# Side-chain requirements of a minibinder designed against carbon monoxide dehydrogenase

The starting design was a helical minibinder of 93 residues, modelled with its first helix lying against carbon monoxide dehydrogenase from Bacillaceae. Every structure and binding effect described here was predicted by computation, not measured.

Target sequence, possibly one domain of the enzyme: MKKADQFIVHADRAKVYSVFMDPMKLGRCFPGCKEVKQLSPTKYETLVEVKVQFVPIKIQGVGELKETIENKKIVVEMKGKPVSLAGSFTNRLTANLKTIEQDKTLVEYEMDFEMTGKLAKVGEVLMKGSSNKQSEEFMKNVQELFAHT

Starting binder sequence: SSMPEIIRFIELFLKLFIIFKEDYDEGGEGALSVDELVEMLKNAGEFLKQHFGDNADLERFFRLLIEYVKAGLTAKQIKAKLKAYIQEVKAAN

The predicted pose of the binder on its target:
């Protein structure tokens, strides 16, 4: 499942890039991210918990920085497995940063999200009627990181 | 009365629960144990009781689910029995 969207952040492009390069800060922008632990310069471990209809689904994964162009592009790949359910997921985030004005950056992103097994079945049940909420929350959380700077 | 909303909730919950039960039946690595499945059902029942208040049909839905899981019924058997129960609740309301 592919999703592409864009949003404006009220900060200069280098500052936005630095946030995307920091797994601790970027991780807090994804709904449900509970823990982020750096494994190497380009890899990090995550624990994400999503509550669906009061059922907690914990997903343990490894993120990897696949490509960067300083202040312009970040590609991150996340691969993981649910803790209590068969299946796997992969999410590839590509973000391109463009300056619009002083202290105004356009973030253009694409998420290529795939699930397999029982996790994919859960995803089908949950994605009916609310497929855009997760991307909207991600955008809001990124913008909020810069609201007080 | 919130009966139409309650019926929608238990229909959605049954779909989700059956996925976890199928994982258990198939011997999925990391699948929830019987005790963990029962705990999930108890927690969901309590949450919905807090949200909708006391409701006999809602309470019986979760009691039947717990009973069938403990009795060792398959996900297919549980699905069939609980779908029939939901139809009875719909017909009575």
């Amino acid at each position: 499942m592919k999703k592409a969207d864009q949003f404006i952040v009220h900060a200069d492009r280098a500052k936005v890039y630095s946030v995307f390069m920091d797994p601790m800060k970027l991780g807090r922008c994804f709904p449900g991210c509970k823990e982020v632990k750096q494994l190497s310069p380009t890899k990090y471990e995550t624990l994400v918990e999503v509550k669906v209809q009061f059922v907690p689904i914990k997903i343990q994964g490894v993120g990897e920085l696949k490509e960067t162009i300083e202040n312009k592009k970040i590609v991150v790949e996340m691969k993981g497995k649910p803790v209590s359910l068969a299946g796997s997921f992969t999410n590839r985030l590509t973000a391109n940063l463009k300056t619009i004005e002083q202290d105004k950056t356009l973030v253009e992103y694409e998420m290529d999200f795939e699930m397999t097994g029982k996790l994919a079945k859960v995803g089908e049940v949950l994605m009916k009627g609310s497929s855009n909420k997760q991307s909207e929350e991600f955008m809001k959380n990124v913008q909020e990181l810069f609201a007080h700077t | 009365s919130s009966m139409p909303e309650i019926i929608r909730f238990i229909e959605l919950f049954l779909k989700l629960f059956i996925i976890f039960k199928e994982d258990y039946d198939e011997g999925g690595e990391g699948a929830l144990s019987v005790d963990e499945l029962v705990e999930m059902l108890k927690n969901a029942g309590e949450f919905l009781k807090q949200h909708f208040g006391d409701n006999a049909d809602l309470e019986r839905f979760f009691r039947l689910l717990i009973e069938y899981v403990k009795a060792g019924l398959t996900a297919k058997q549980i699905k069939a029995k609980l779908k029939a129960y939901i139809q009875e609740v719909k017909a009575a309301n």

On the binder's first helix, Phe9, Leu12 and Phe13 met the target loop formed by Gln53 and Phe54. Binder Leu16, Ile19 and Phe20 covered a largely hydrophobic surface that included target Val52, Val55, Ile57, Leu85 and Val122. Further along, binder Asp23 lay against target Leu85 and Ala86, while Glu22 and Glu26 formed salt bridges with target lysines. The second helix supplied further contacts with target Phe54 and Val55. Each mutant was compared with its parent, the best design up to that point.

## 1. Leu32His

The Leu32His variant was predicted to bind the target less tightly than the parent. Leu32, in a binder loop, had rested against target Ser84, whereas the mutant could not be placed reliably on the target. A polar imidazole may have been a poor substitute for leucine's aliphatic surface.

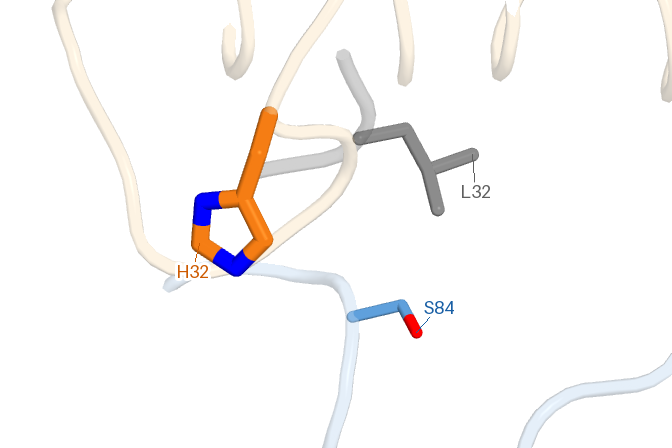
Leu32His near target Ser84, superimposed on the parent's pose, with the old side chain gray, the new one orange and the target blue. Only one of the repeated predictions is pictured each time, with dashes for its possible hydrogen bonds; the discussion ignores those that don't recur across predictions.

## 2. Ile19Tyr

Ile19Tyr produced what was predicted to be a far looser binder than the parent. Ile19 had fitted against Lys118, Lys121 and Val122 on a target helix, and no dependable binding geometry emerged with tyrosine. The space was probably too confined for an aromatic ring.

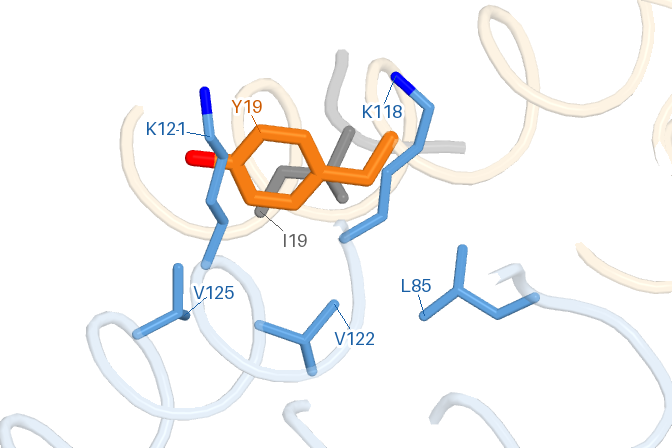
Ile19Tyr among target Leu85, Lys118, Lys121, Val122 and Val125.

## 3. Ile66Leu

Relative to the parent, Ile66Leu was computed to bind about equally well. Neither residue made a persistent target contact from this site on the third helix, consistent with a neutral exchange of isomers. Isoleucine was retained.

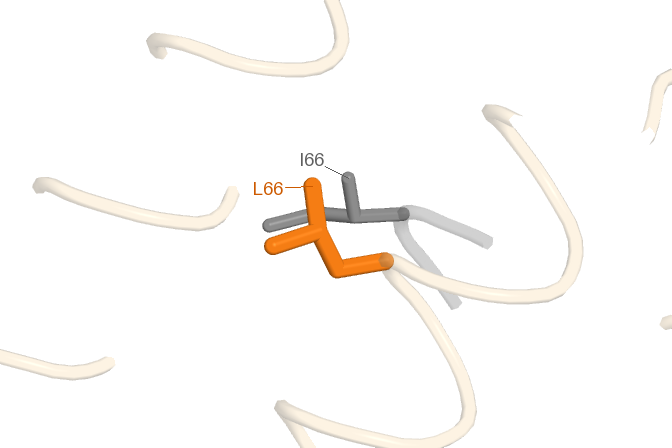
Ile66Leu, with no target residue near enough to be drawn.

## 4. Phe13Tyr

Phe13Tyr left predicted binding essentially as it was. Phenylalanine had touched target Phe54, whereas tyrosine lay against the neighbouring Val55. The position apparently tolerated a hydroxyl on its ring, but the mutation was not carried forward.

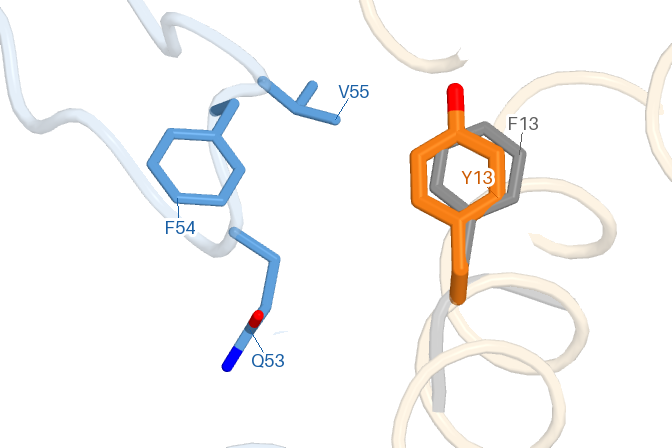
Phe13Tyr beside target Gln53, Phe54 and Val55.

## 5. Asp23Trp

The binder with Asp23Trp was a much weaker predicted hit than the parent. Asp23 had contacted target Leu85, Ala86 and Lys118 and hydrogen-bonded to the Ala86 backbone. The mutant's placement was uncertain, but a bulky indole plausibly overfilled this junction between loop and helix.

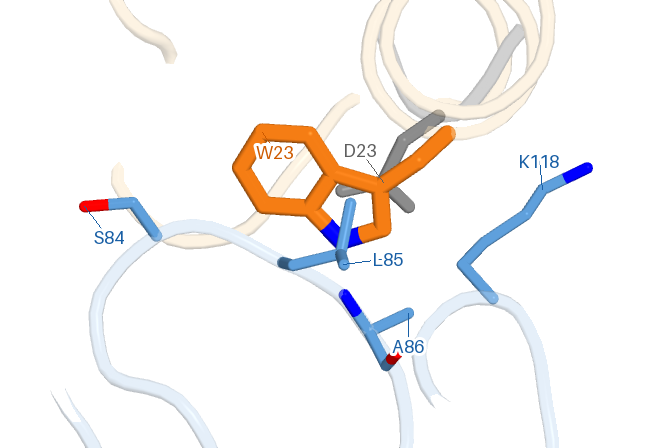
Asp23Trp superimposed on the parent's pose, with target Ser84, Leu85, Ala86 and Lys118.

## 6. Asp23Asn

The Asp23Asn variant was predicted to bind far more tightly than the parent. Asn23 remained against target Leu85 and Lys118 but gave up the contact and hydrogen bond with Ala86. Elsewhere, binder Arg8 gained a hydrogen bond to the backbone of target Lys128, Leu12 reached the same lysine, and Phe13 met target Val55.

Asparagine is close to aspartate in size but uncharged, so it may have been less costly to bury beside Leu85, without the bulk of tryptophan. The distant gains also suggested a small resettling of the helix. This mutant became the parent.

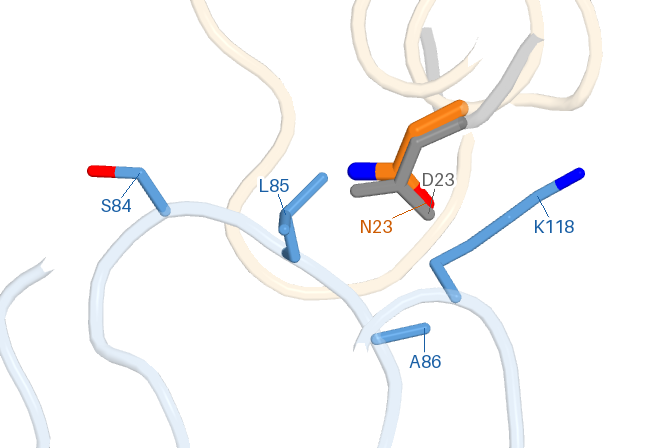
Asp23Asn beside target Ser84, Leu85, Ala86 and Lys118.

## 7. Leu12His

Leu12His yielded a looser binder than the new parent in the predictions. Leucine had spanned target Gln53 and Lys128, while histidine touched only Gln53. The Arg8 hydrogen bond also disappeared, as did a contact between binder His51 and target Phe54. Leucine probably suited the aliphatic part of Lys128 better than a polar ring did.

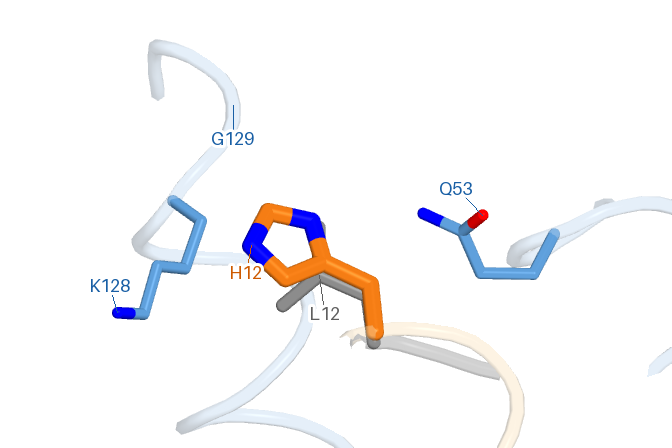
Leu12His with target Gln53, Lys128 and Gly129.

## 8. His51Phe

Compared with the parent, His51Phe was computed to bind worse. His51, on the second helix, had leaned on target Phe54, but phenylalanine held no lasting target contact, and the Arg8 hydrogen bond was again lost. Histidine's smaller size or polarity may have favored an orientation facing the target.

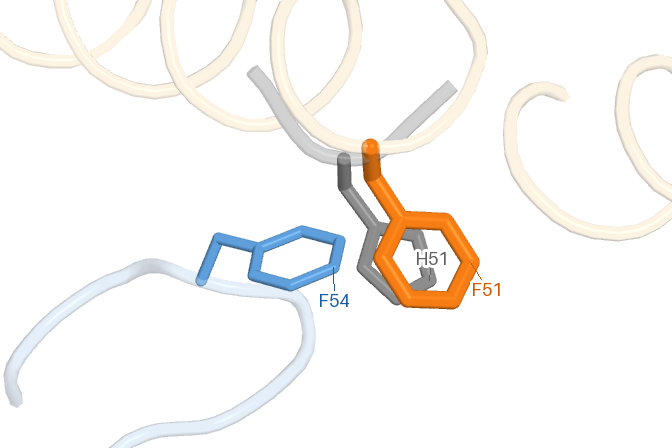
His51Phe with target Phe54.

## 9. Ile19Glu

The effect of Ile19Glu was to reduce predicted binding sharply. No convincing complex was obtained, although target Lys118 and Lys121 might have seemed good partners for an acid. Taken with the tyrosine result, this suggested a need for a compact nonpolar group against target Val122 and the hydrocarbon stems of those lysines.

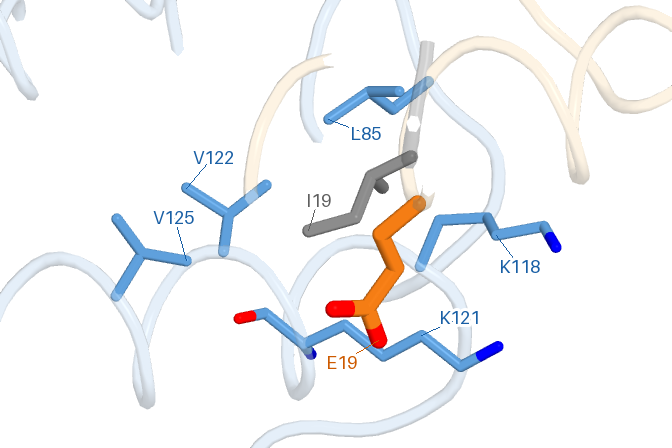
Ile19Glu superimposed on the parent's pose, with target Leu85, Lys118, Lys121, Val122 and Val125.

## 10. Phe13Leu

With Phe13Leu, the binder was a weaker predicted hit than the parent. Residue 13 switched from target Val55 to Phe54. Binder Ala44 also gained contact with Phe54, but His51 lost it, and the Arg8 hydrogen bond was absent. The smaller side chain appeared unable to seat the helix as an aromatic ring had.

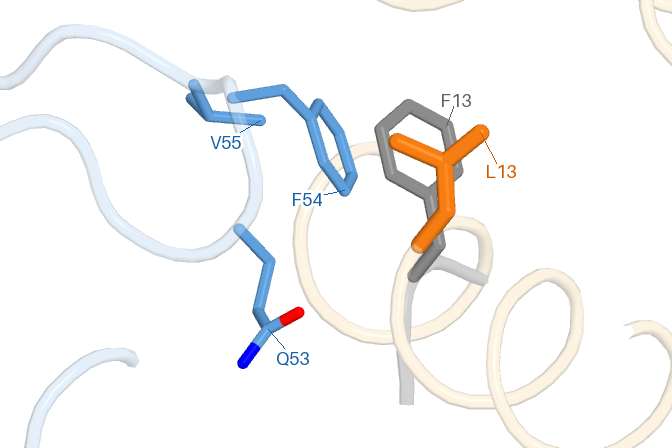
Phe13Leu beside target Gln53, Phe54 and Val55.

## 11. Leu16Glu

The Leu16Glu variant was predicted to bind far less tightly than the parent. Leu16 had occupied the middle of the interface, against target Val52, Gln53, Val55 and Val122, and the mutant had no well-defined bound position. Burying a carboxylate among valines would strip it of water with little compensation, a likely cause of the loss.

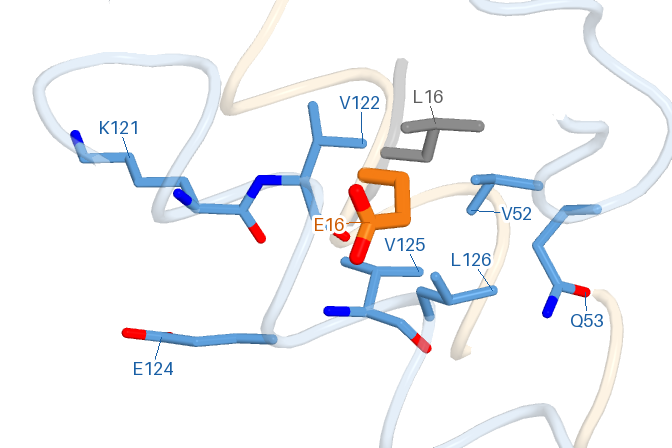
Leu16Glu superimposed on the parent's pose, with target residues including Val52, Gln53, Val122, Val125 and Leu126.

## 12. Glu26Asp

Glu26Asp gave a binder modelled as looser than the parent. Both acids formed a salt bridge from the first helix to target Lys118, so the contacts did not explain the difference. Glutamate's extra methylene may have allowed a less strained pairing.

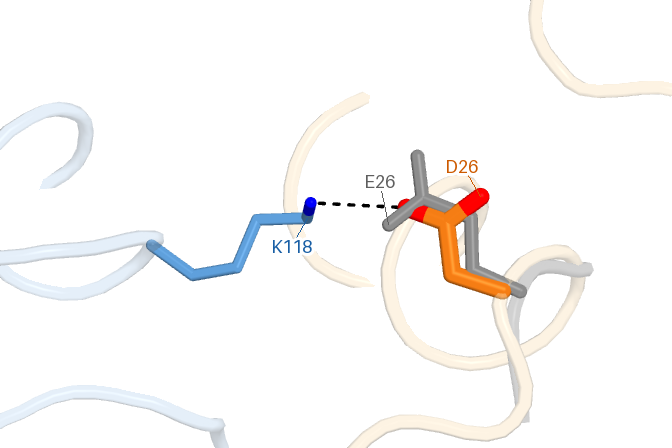
Glu26Asp with target Lys118.

## 13. Leu48Ala

Against the parent, Leu48Ala was computed to bind better. Both leucine and alanine touched target Phe54 from the second helix, leaving no change in contacts to account for the gain. Possibly the methyl group gave the target's ring more room. The mutation was kept, making Asp23Asn + Leu48Ala the parent.

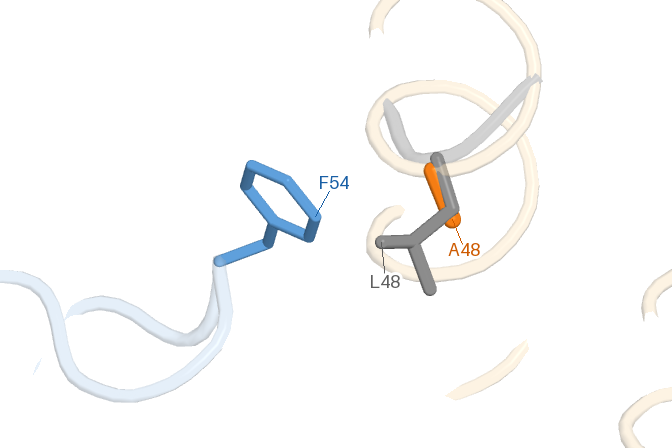
Leu48Ala with target Phe54.

## 14. Phe13Met

Phe13Met greatly reduced predicted binding. Methionine contacted target Phe54 in place of Val55. Although binder Leu16 gained target Leu126, Arg8 and Leu12 lost their contacts with target Lys128, and Phe9 parted from target Gln53. A flexible chain seemed to support this end of the helix less well than a flat ring.

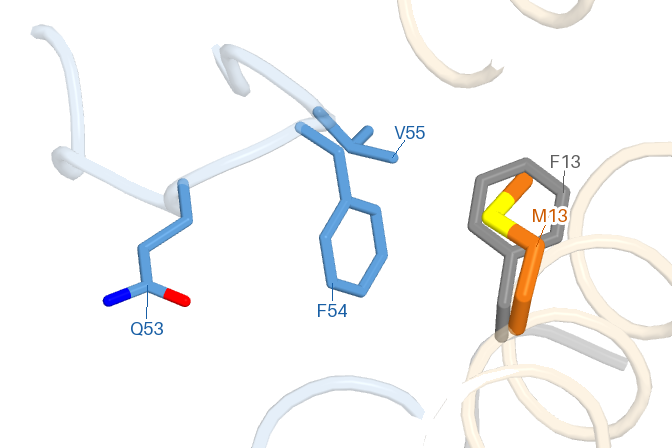
Phe13Met beside target Gln53, Phe54 and Val55.

## 15. Phe20Val

The binder carrying Phe20Val was a weaker predicted hit than the parent. Phe20 had covered target Val55, Ile57, Ser84 and Leu85, of which valine reached only Leu85. Binder Asn23 gained a hydrogen bond to the Ser84 backbone, while Glu29 lost contact with target Ala86. Valine was probably too short to bridge the target's strand and loop.

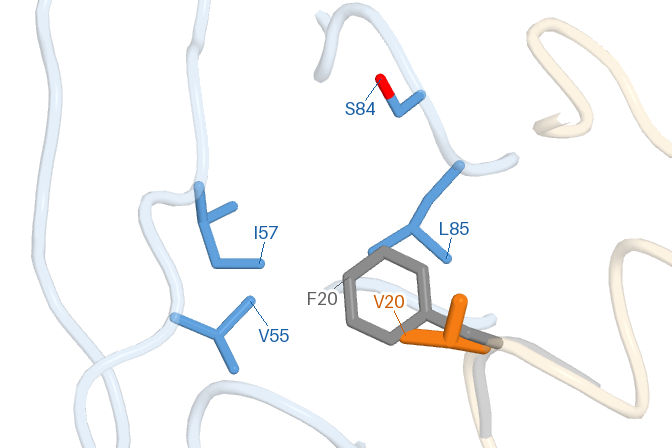
Phe20Val with target Val55, Ile57, Ser84 and Leu85.

## 16. Ala91Glu

The Ala91Glu variant was predicted to bind about as tightly as the parent. Neither side chain consistently touched the target from this site on the fourth helix, which presumably made the added charge unimportant. Alanine was retained.

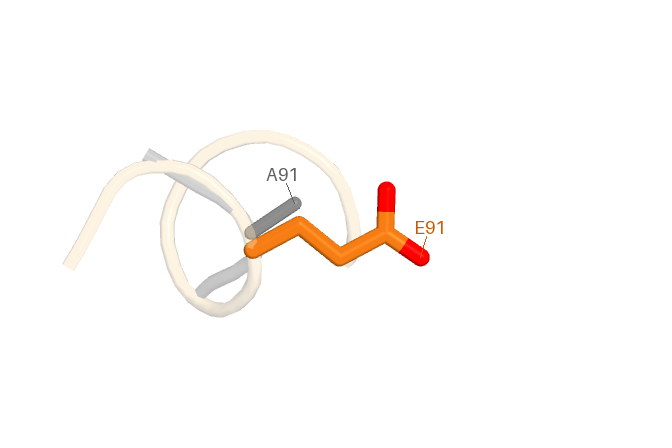
Ala91Glu, with no target residue close enough to appear.

## 17. Phe13Leu

Evaluated in the Asp23Asn + Leu48Ala background, Phe13Leu gave a far looser predicted binder than the parent. Residue 13 again moved from target Val55 to Phe54, and binder Arg8, Phe9 and Leu12 lost the same contacts as with methionine. New contacts from binder Leu16 to target Val125 and Leu126 did not compensate, reinforcing the inference that position 13 needed an aromatic ring.

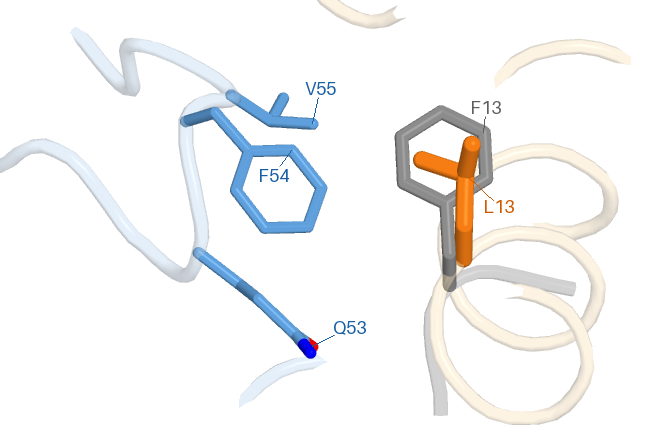
Phe13Leu in the Asp23Asn + Leu48Ala background, beside target Gln53, Phe54 and Val55.

## The final design and the target's preferences

The best design of the series was Asp23Asn + Leu48Ala, which had a confidently modelled interface and was predicted to bind far better than the start.

Final binder sequence: SSMPEIIRFIELFLKLFIIFKENYDEGGEGALSVDELVEMLKNAGEFAKQHFGDNADLERFFRLLIEYVKAGLTAKQIKAKLKAYIQEVKAAN

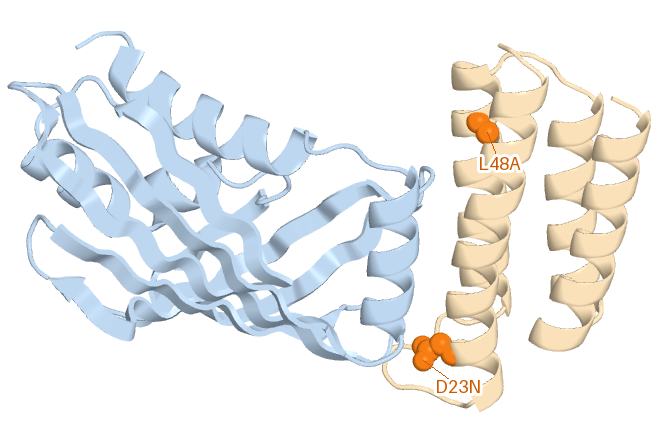
The final complex, with the target pale blue, the binder pale orange and the side chains from Asp23Asn + Leu48Ala as orange spheres.

The predictions favored an interface carried by the hydrophobic face of the binder's first helix. Aliphatic Leu12, Leu16 and Ile19 suited the surface running from target Val52 and Gln53 to the helix bearing Val122. Position 13 preferred an aromatic ring near target Val55, and position 20 a ring broad enough to reach from Val55 to Leu85.

At the margins, the favored binder residues were a small neutral amide at 23, the longer acid at 26 opposite target Lys118, and leucine at 32. Around target Phe54, alanine outranked leucine at 48 and histidine outranked phenylalanine at 51, so added hydrophobic bulk was no general remedy. Binder Arg8, Phe9, Glu22, Glu29, Met40 and Phe47 also made contacts but were not varied. Above all, the predictions argued against an acid at 16 or 19, a bulky aromatic at 19 or 23, and removal of the ring at 13.